# Designing a minibinder against a bacterial putative acetyltransferase

This site on a bacterial putative acetyltransferase poses a problem of mixed chemistry. Its strands display aromatic and aliphatic side chains among charged ones, and polar loops border them. A binder has to cover the greasy parts while leaving the charges with suitable partners or access to water.

Target sequence: MSTQQDVPGDAQRPEPEIHDEPGLRLVDNTTSGRVELWLDQTFIGFEGVEKHPDGTLELQHTIIDERHGRQGYARTLVTLLLEACQAAGVLVRPTCTYVQDYLERFPQYRSAVAD

The starting design is an 82-residue minibinder: RRPADYVASPAMVERVIGFFEDRLARRLRRARERYAGDPRRAARAIRRIRRDIREEIRDFAEKMPGIDADAIIRRLFRKFLL

Computed backbone of the complex, before any changes:
Amino acid sequence: MSTQQDVPGDAQRPEPEIHDEPGLRLVDNTTSGRVELWLDQTFIGFEGVEKHPDGTLELQHTIIDERHGRQGYARTLVTLLLEACQAAGVLVRPTCTYVQDYLERFPQYRSAVAD
Amino acid sequence: RRPADYVASPAMVERVIGFFEDRLARRLRRARERYAGDPRRAARAIRRIRRDIREEIRDFAEKMPGIDADAIIRRLFRKFLL
């Protein structure tokens, strides 16, 4: 109820609808422990992250500027981040409630989560 | 010189404060647990956490106009007795 998610038209294989504009990019700011989402020169939001000694990445907070809220940018950020982690073989620990709810809706990304 | 296209709103400032508060609380809890029974190591870890979170808040504010890093730092350090 608290998360604004579209009901999939095909409940068997939901796919997250995400932004794909050419100027959309993740910026890894490792000195601050966050991954930012930008569209050109416009700051959209970030995921607060922390790397653990066992090589896993903790996903702590998903924060989108309210002026961009409810436009799919949280879903976009988390999707892009999880896909980058899967491609790099990095497992995640989602302590962020948004990411936890996201994984209930898009279980295809559950394999990214560390045991 | 900052782009005129973005200034953090009061709502975004509140979200940023909450984020750093939670991050600081988590780091302090982990350090106290890790160095329970070793006050010198705990104190060194807490000084490092204090330094690191201050720099992270300042770096964040430098890239996000509308955020007063020093005000956030003072508020959080008072709350956590740092």

All structures and outcomes here are computed, with binding judged from modelled interfaces and never measured. The binder meets the target with two helices and nearby loops. Each mutant is built on the current lead, initially the starting design, and compared with it.

1. Problem: What does A8E/R23S do to the binder's opening loop and first helix? Solution: The pair is predicted to be tolerated, leaving the lead unchanged. Binder A8 only grazes target R67, while R23 hydrogen-bonds to the backbone of target S32, G33 and V49. Neither replacement makes a steady contact. The pose shifts, and new packing by binder M12 and F19 may offset the lost bonds.

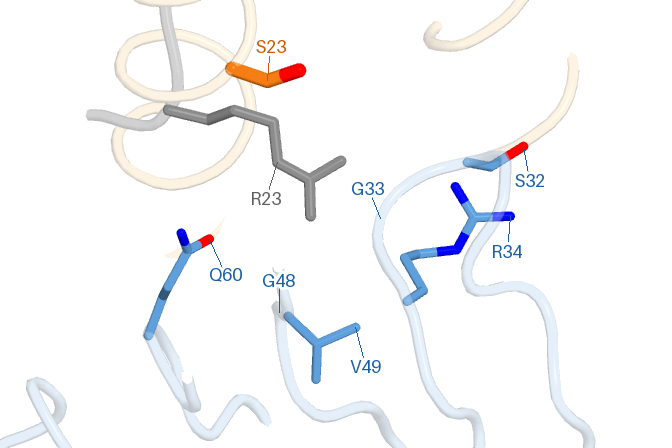
R23S near target S32, G33 and V49, with the old side chain gray, the new one orange and target residues blue. In every panel, a dashed line is a polar contact in that particular model; some don't hold up in repeat predictions, and the text doesn't count them.

2. Problem: How does E56H fare in the second helix? Solution: It brings a large predicted loss. Binder E56 rests against target S32, and the histidine mutant cannot be placed reliably. That one small contact does not explain so large an effect.

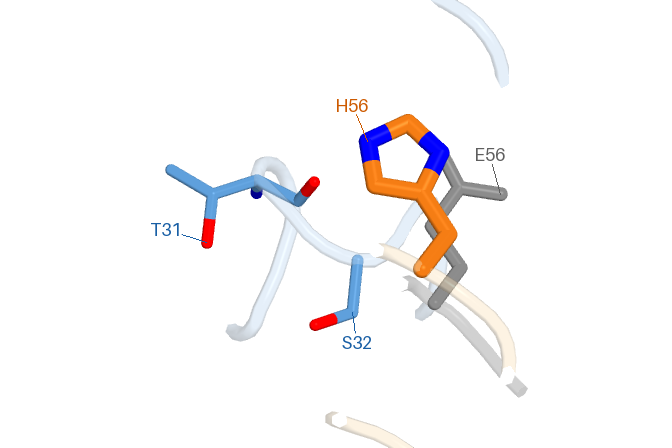
E56H beside target T31 and S32.

3. Problem: What follows from F60E/M64F, in the second helix and the loop after it? Solution: Binding is predicted to weaken greatly. Binder F60 lies against target R34 and F46, and M64 against target F43, but the mutant has no dependable pose. A carboxylate beside an aromatic patch is a plausible cause, although the two replacements are not separated here.

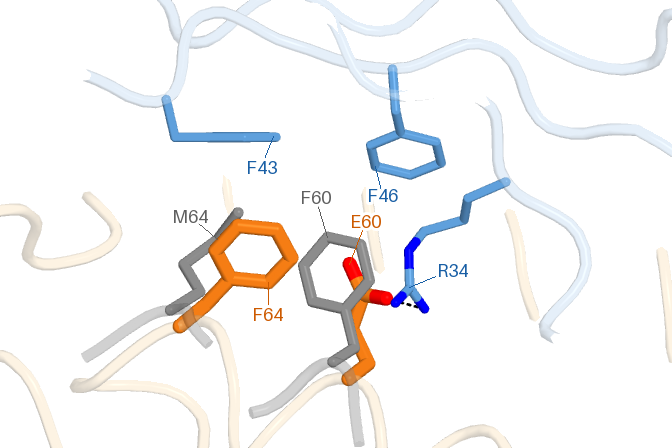
F60E/M64F with target R34, F43 and F46.

4. Problem: What about M12Y/K63H, one replacement in each helix? Solution: This is a large predicted gain, and the mutant becomes the current lead. Binder M12 contacts target F43, I63 and D65, whereas Y12 covers I63, D65 and E66. Binder K63 sits close to the like charge of target R34, while H63 just brushes target F43. The pose shifts, and binder Y6 and S9 gain hydrogen bonds to target E66. Relief of repulsion may contribute, but neither replacement can take sole credit.

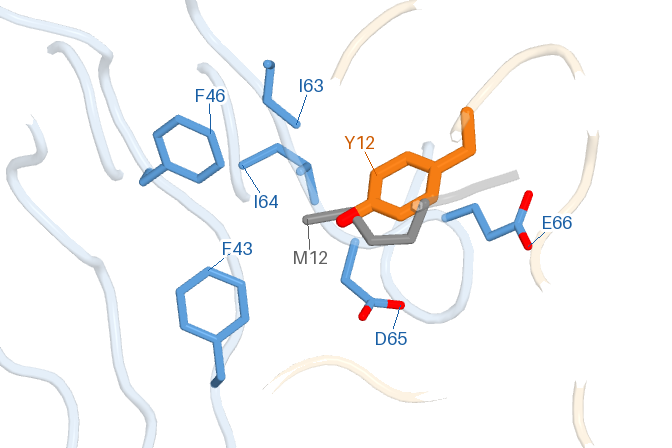
M12Y among target F43, I63, D65 and E66.

5. Problem: How does a polar amide behave in the first helix, with F19Q? Solution: The mutant is predicted to bind far worse. Binder F19 spans target G33, R34, F46, G48 and H61, and no convincing arrangement emerges with glutamine. The glycines probably leave a shallow hollow that a broad, nonpolar ring fills well.

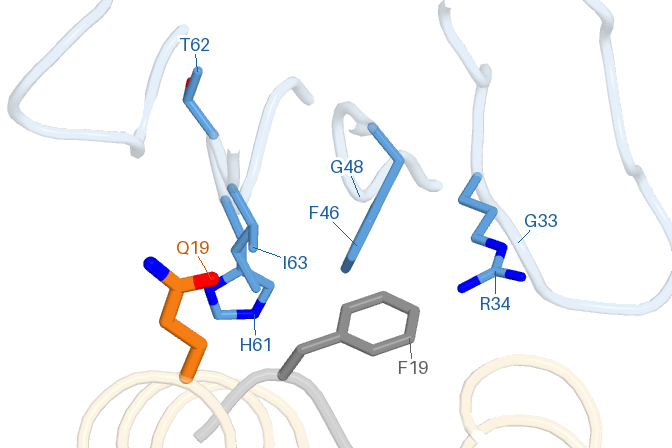
F19Q facing target G33, R34, F46, G48 and H61.

6. Problem: What happens when Y12R puts a positive charge near an acidic target loop? Solution: It is predicted to be highly damaging. Binder Y12 leans on target I63, D65 and E66, while the arginine mutant's placement is uncertain. Nearby opposite charges do not guarantee a salt bridge, and this position seems to need uncharged packing.

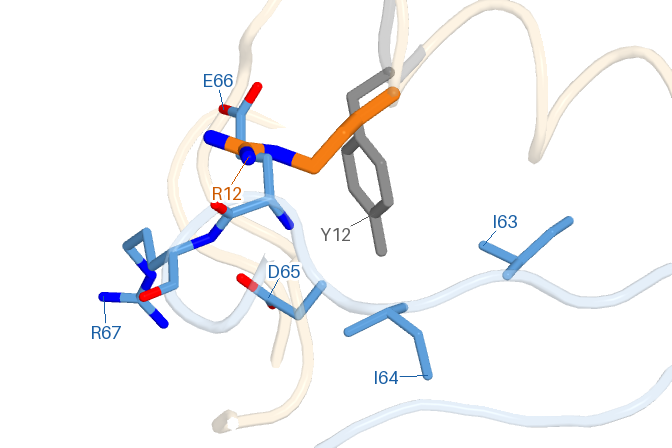
Y12R laid onto the earlier design's pose, near target I63, D65 and E66.

7. Problem: What is the effect of F19L, which keeps the side chain nonpolar? Solution: The predicted loss is large. Binder L19 reaches target F46, H61 and I63, but lacks the ring's contacts with G33, R34 and G48. New polar contacts, including a salt bridge from binder R27 to target E50, do not compensate. Shape and reach appear to matter as well as greasiness.

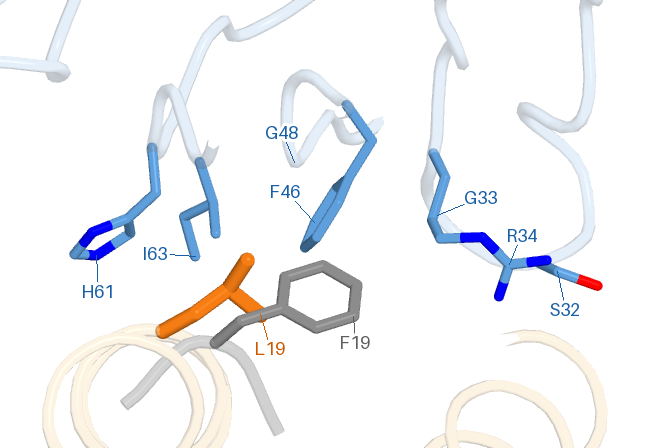
F19L with target G33, R34, F46, G48, H61 and I63.

8. Problem: How does M64F behave alone? Solution: Predicted binding is about the same, so methionine stays. Binder M64 touches target F43 and D65, and F64 keeps F43 while exchanging D65 for R34. This apparently even trade points to F60E as the likelier source of trouble in mutant 3.

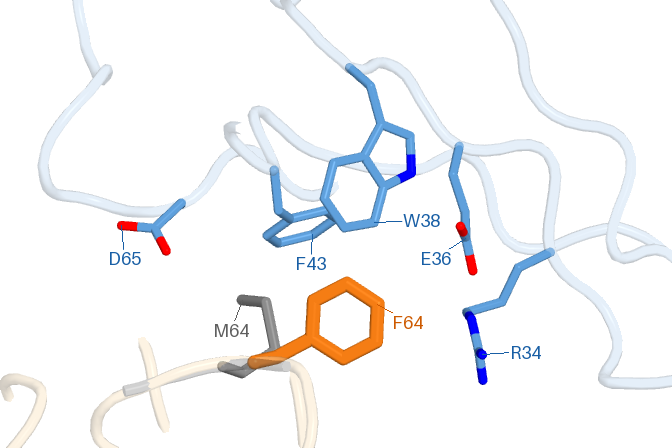
M64F near target R34, F43 and D65.

9. Problem: What does reversing a charge with R23D do? Solution: It is predicted to weaken binding. In the current lead, binder R23 lies against target S32 and bonds to its backbone, whereas aspartate finds no lasting partner. Binder R26 also loses its salt bridge to target E58. A short acid may be a poor match for a surface already rich in carboxylates.

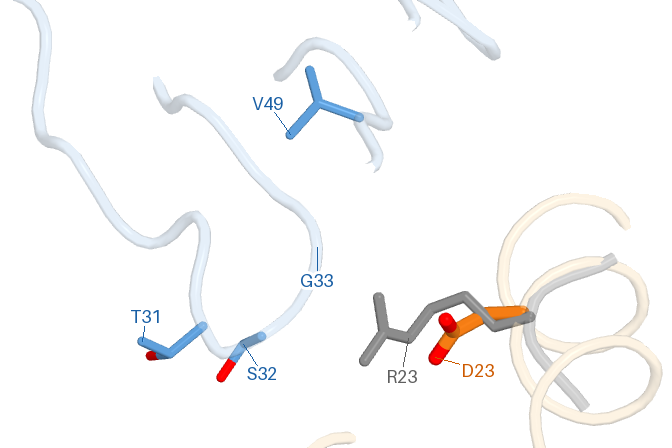
R23D beside target T31, S32, G33 and V49.

10. Problem: How do two new rings fare, in S9Y/R23H? Solution: The mutant is predicted to bind much worse. Binder S9, in the opening loop, hydrogen-bonds to target E66, but Y9 holds no steady contact, and binder Y6 loses its bond to E66 too. Binder H23 gives up target S32 and only skims G33, V49 and Q60. Disruption around E66 is a plausible cause, though S9Y is not tested alone.

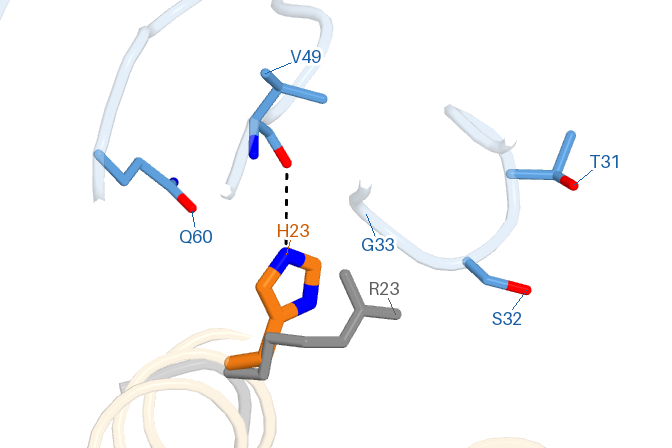
R23H near target S32, G33, V49 and Q60.

11. Problem: What comes of F19I/R30S, both in the first helix? Solution: Together they give a large predicted loss. Binder I19 reaches only target H61 and I63, and S30 lacks the salt bridge that R30 makes with target E50. The other replacements at position 19 suggest that removing the ring could account for much of this.

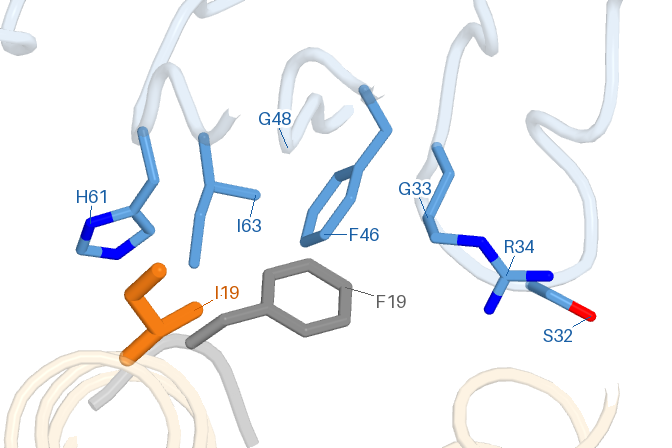
F19I facing target F46, G48, H61 and I63.

12. Problem: How does swapping a ring for leucine work out in the second helix, with F60L? Solution: It is predicted to strengthen binding and joins the current lead. Binder L60 retains the contacts with target R34 and F46 and adds F43. A branched hydrocarbon may fit between these aromatics more comfortably, although contacts also shift along the first helix.

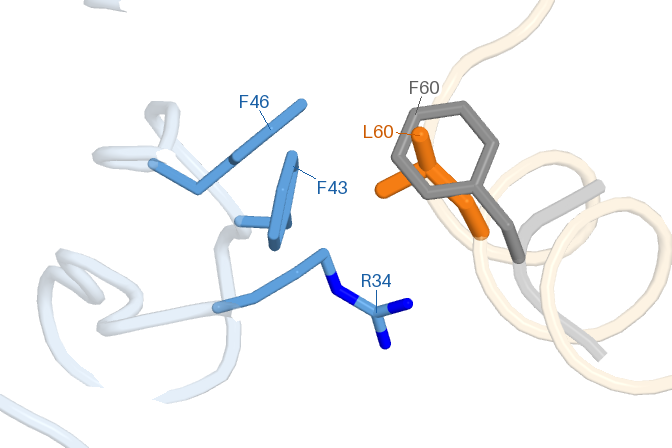
F60L against target R34, F43 and F46.

13. Problem: What does M64F do now that the binder carries L60? Solution: This time it is predicted to be damaging. Binder F64 adds target F46 and I63 to methionine's contacts with F43 and D65, but binder R23 loses hydrogen bonds to target G33 and Q60. The ring may seat differently beside leucine and nudge the binder, a reminder that a replacement's effect depends on its neighbours.

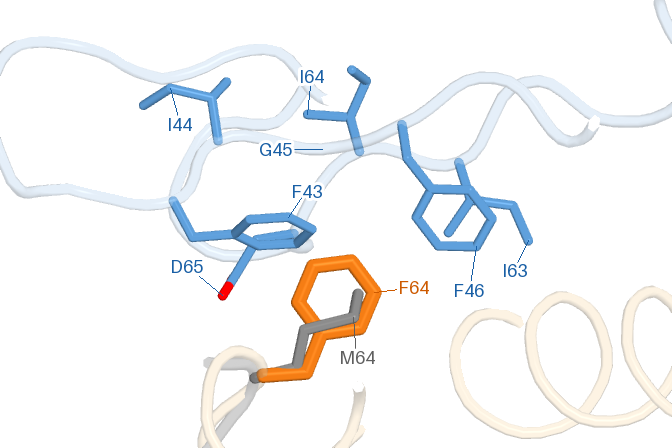
M64F among target F43, F46, I63 and D65.

14. Problem: What happens when R30V removes a charge from the first helix? Solution: The change is predicted to be tolerated, and it is not carried forward. The salt bridge from binder R30 to target E50 disappears, while binder D59 gains a hydrogen bond to target S32. The bridge may be worth little, as is common where water competes for the charges.

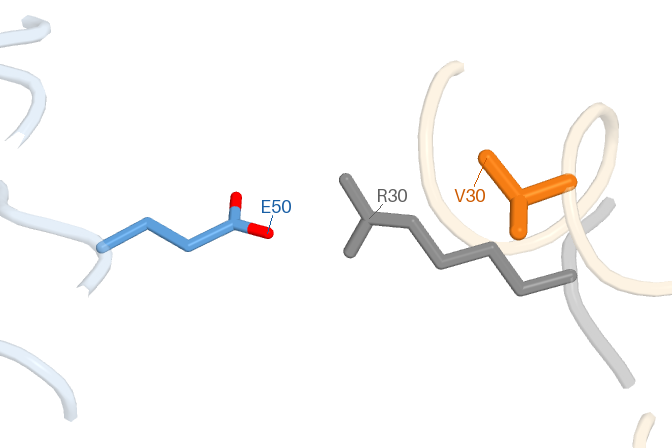
R30V beside target E50.

15. Problem: What is the effect of deleting a hydroxyl with Y12F? Solution: The result is a predicted loss. Binder Y12 contacts target D65 and E66, whereas F12 settles on I63, I64 and D65. Binder Y6 and S9 each lose a hydrogen bond to target E66, so a looser hold on that glutamate may be responsible.

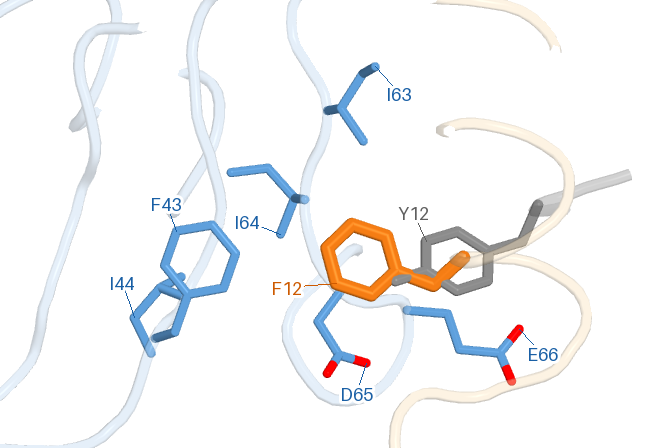
Y12F near target I63, I64, D65 and E66.

16. Problem: How does R23K, which keeps the charge, compare? Solution: Predicted binding is essentially unchanged, and arginine stays. Binder R23 here bonds to target Q60 and the backbone of G33 and V49, while lysine makes only glancing contact with S32, G33 and V49. As in mutant 1, the arginine's hydrogen bonds look dispensable.

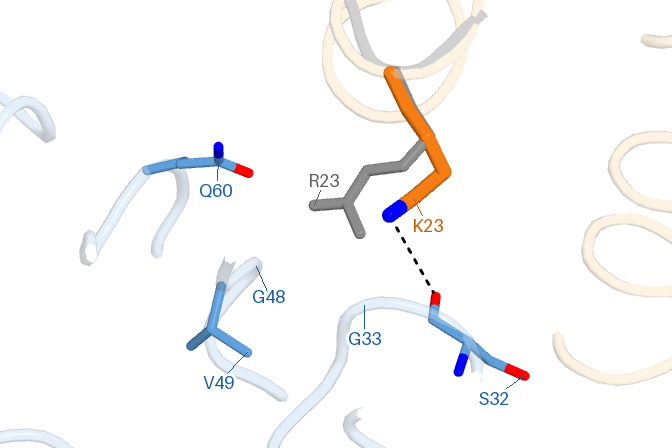
R23K with target S32, G33, V49 and Q60.

17. Problem: What does returning to methionine with Y12M do? Solution: It is predicted to be advantageous, and this mutant becomes the current lead. Binder M12 keeps tyrosine's contacts with target D65 and E66 and adds I64. A flexible, uncharged chain may reach the strand without letting go of E66, as phenylalanine does. This also hints that K63H drives the gain in mutant 4, though the background now differs.

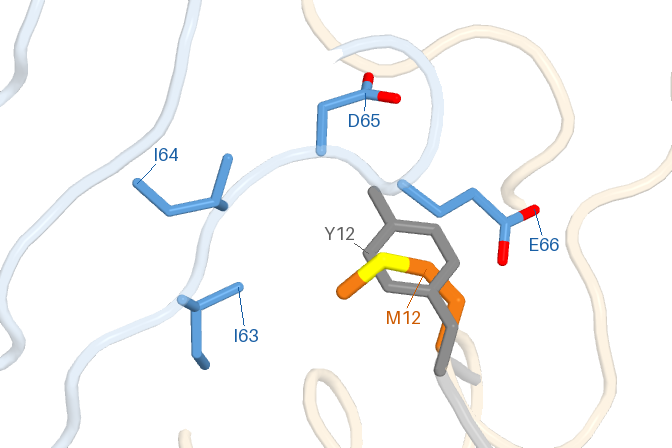
Y12M against target I64, D65 and E66.

18. Problem: How does P65D fare in the loop after the second helix? Solution: The mutant is predicted to bind worse. Binder P65 rests on target R67, and the new aspartate forms a salt bridge with that arginine. However, binder F19 loses target G33, and binder R23 loses target T31 and S32. Proline's rigidity may be worth more than the charge pair.

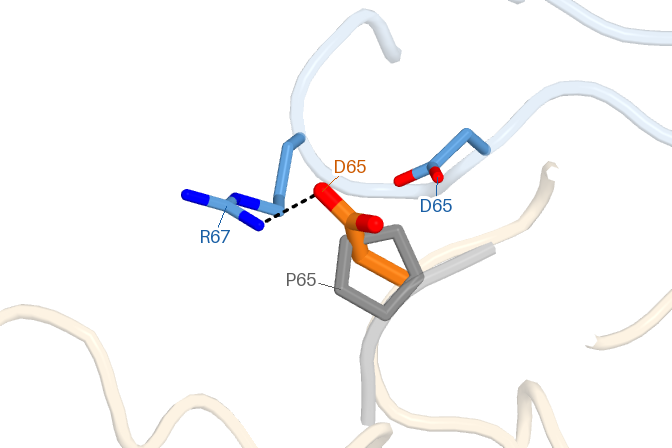
Binder replacement P65D near target D65 and R67.

The best design overall is mutant 17. It differs from the start by F60L/K63H and is predicted to bind far better, with a confidently modelled interface.

Final sequence: RRPADYVASPAMVERVIGFFEDRLARRLRRARERYAGDPRRAARAIRRIRRDIREEIRDLAEHMPGIDADAIIRRLFRKFLL

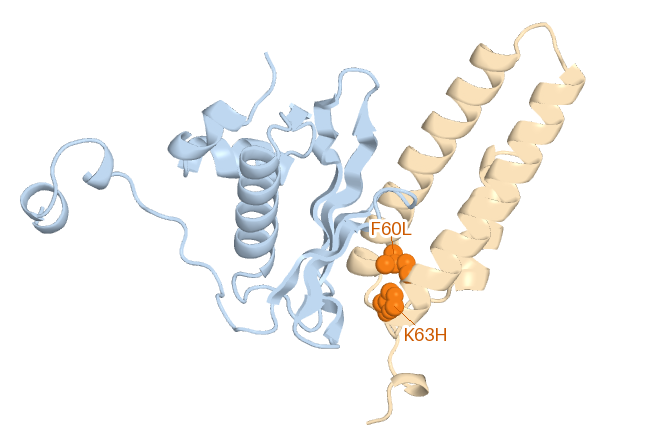
The final complex, with the target pale blue, the binder pale orange and the side chains that differ from the start as orange spheres.

The predictions favor a binder centred on phenylalanine at position 19, spread across target G33, R34, F46, G48 and H61. Around it they prefer leucine at binder position 60, against target R34, F43 and F46, and methionine at position 12, along target I64 to E66. Binder M64 and H63 cover target F43, with the histidine also touching W38 and probably avoiding lysine's repulsion from target R34.

At the rim, the favored design keeps binder Y6 and S9 hydrogen-bonded to target E66, binder E56 against target S32, and binder P65 against target R67. Binder positions 23 and 30 are more forgiving, accepting lysine and valine respectively. The predictions argue against aliphatic or amide side chains at 19, arginine or phenylalanine at 12, histidine at 56, phenylalanine at 64 alongside L60, and acids at 23, 65 and probably 60.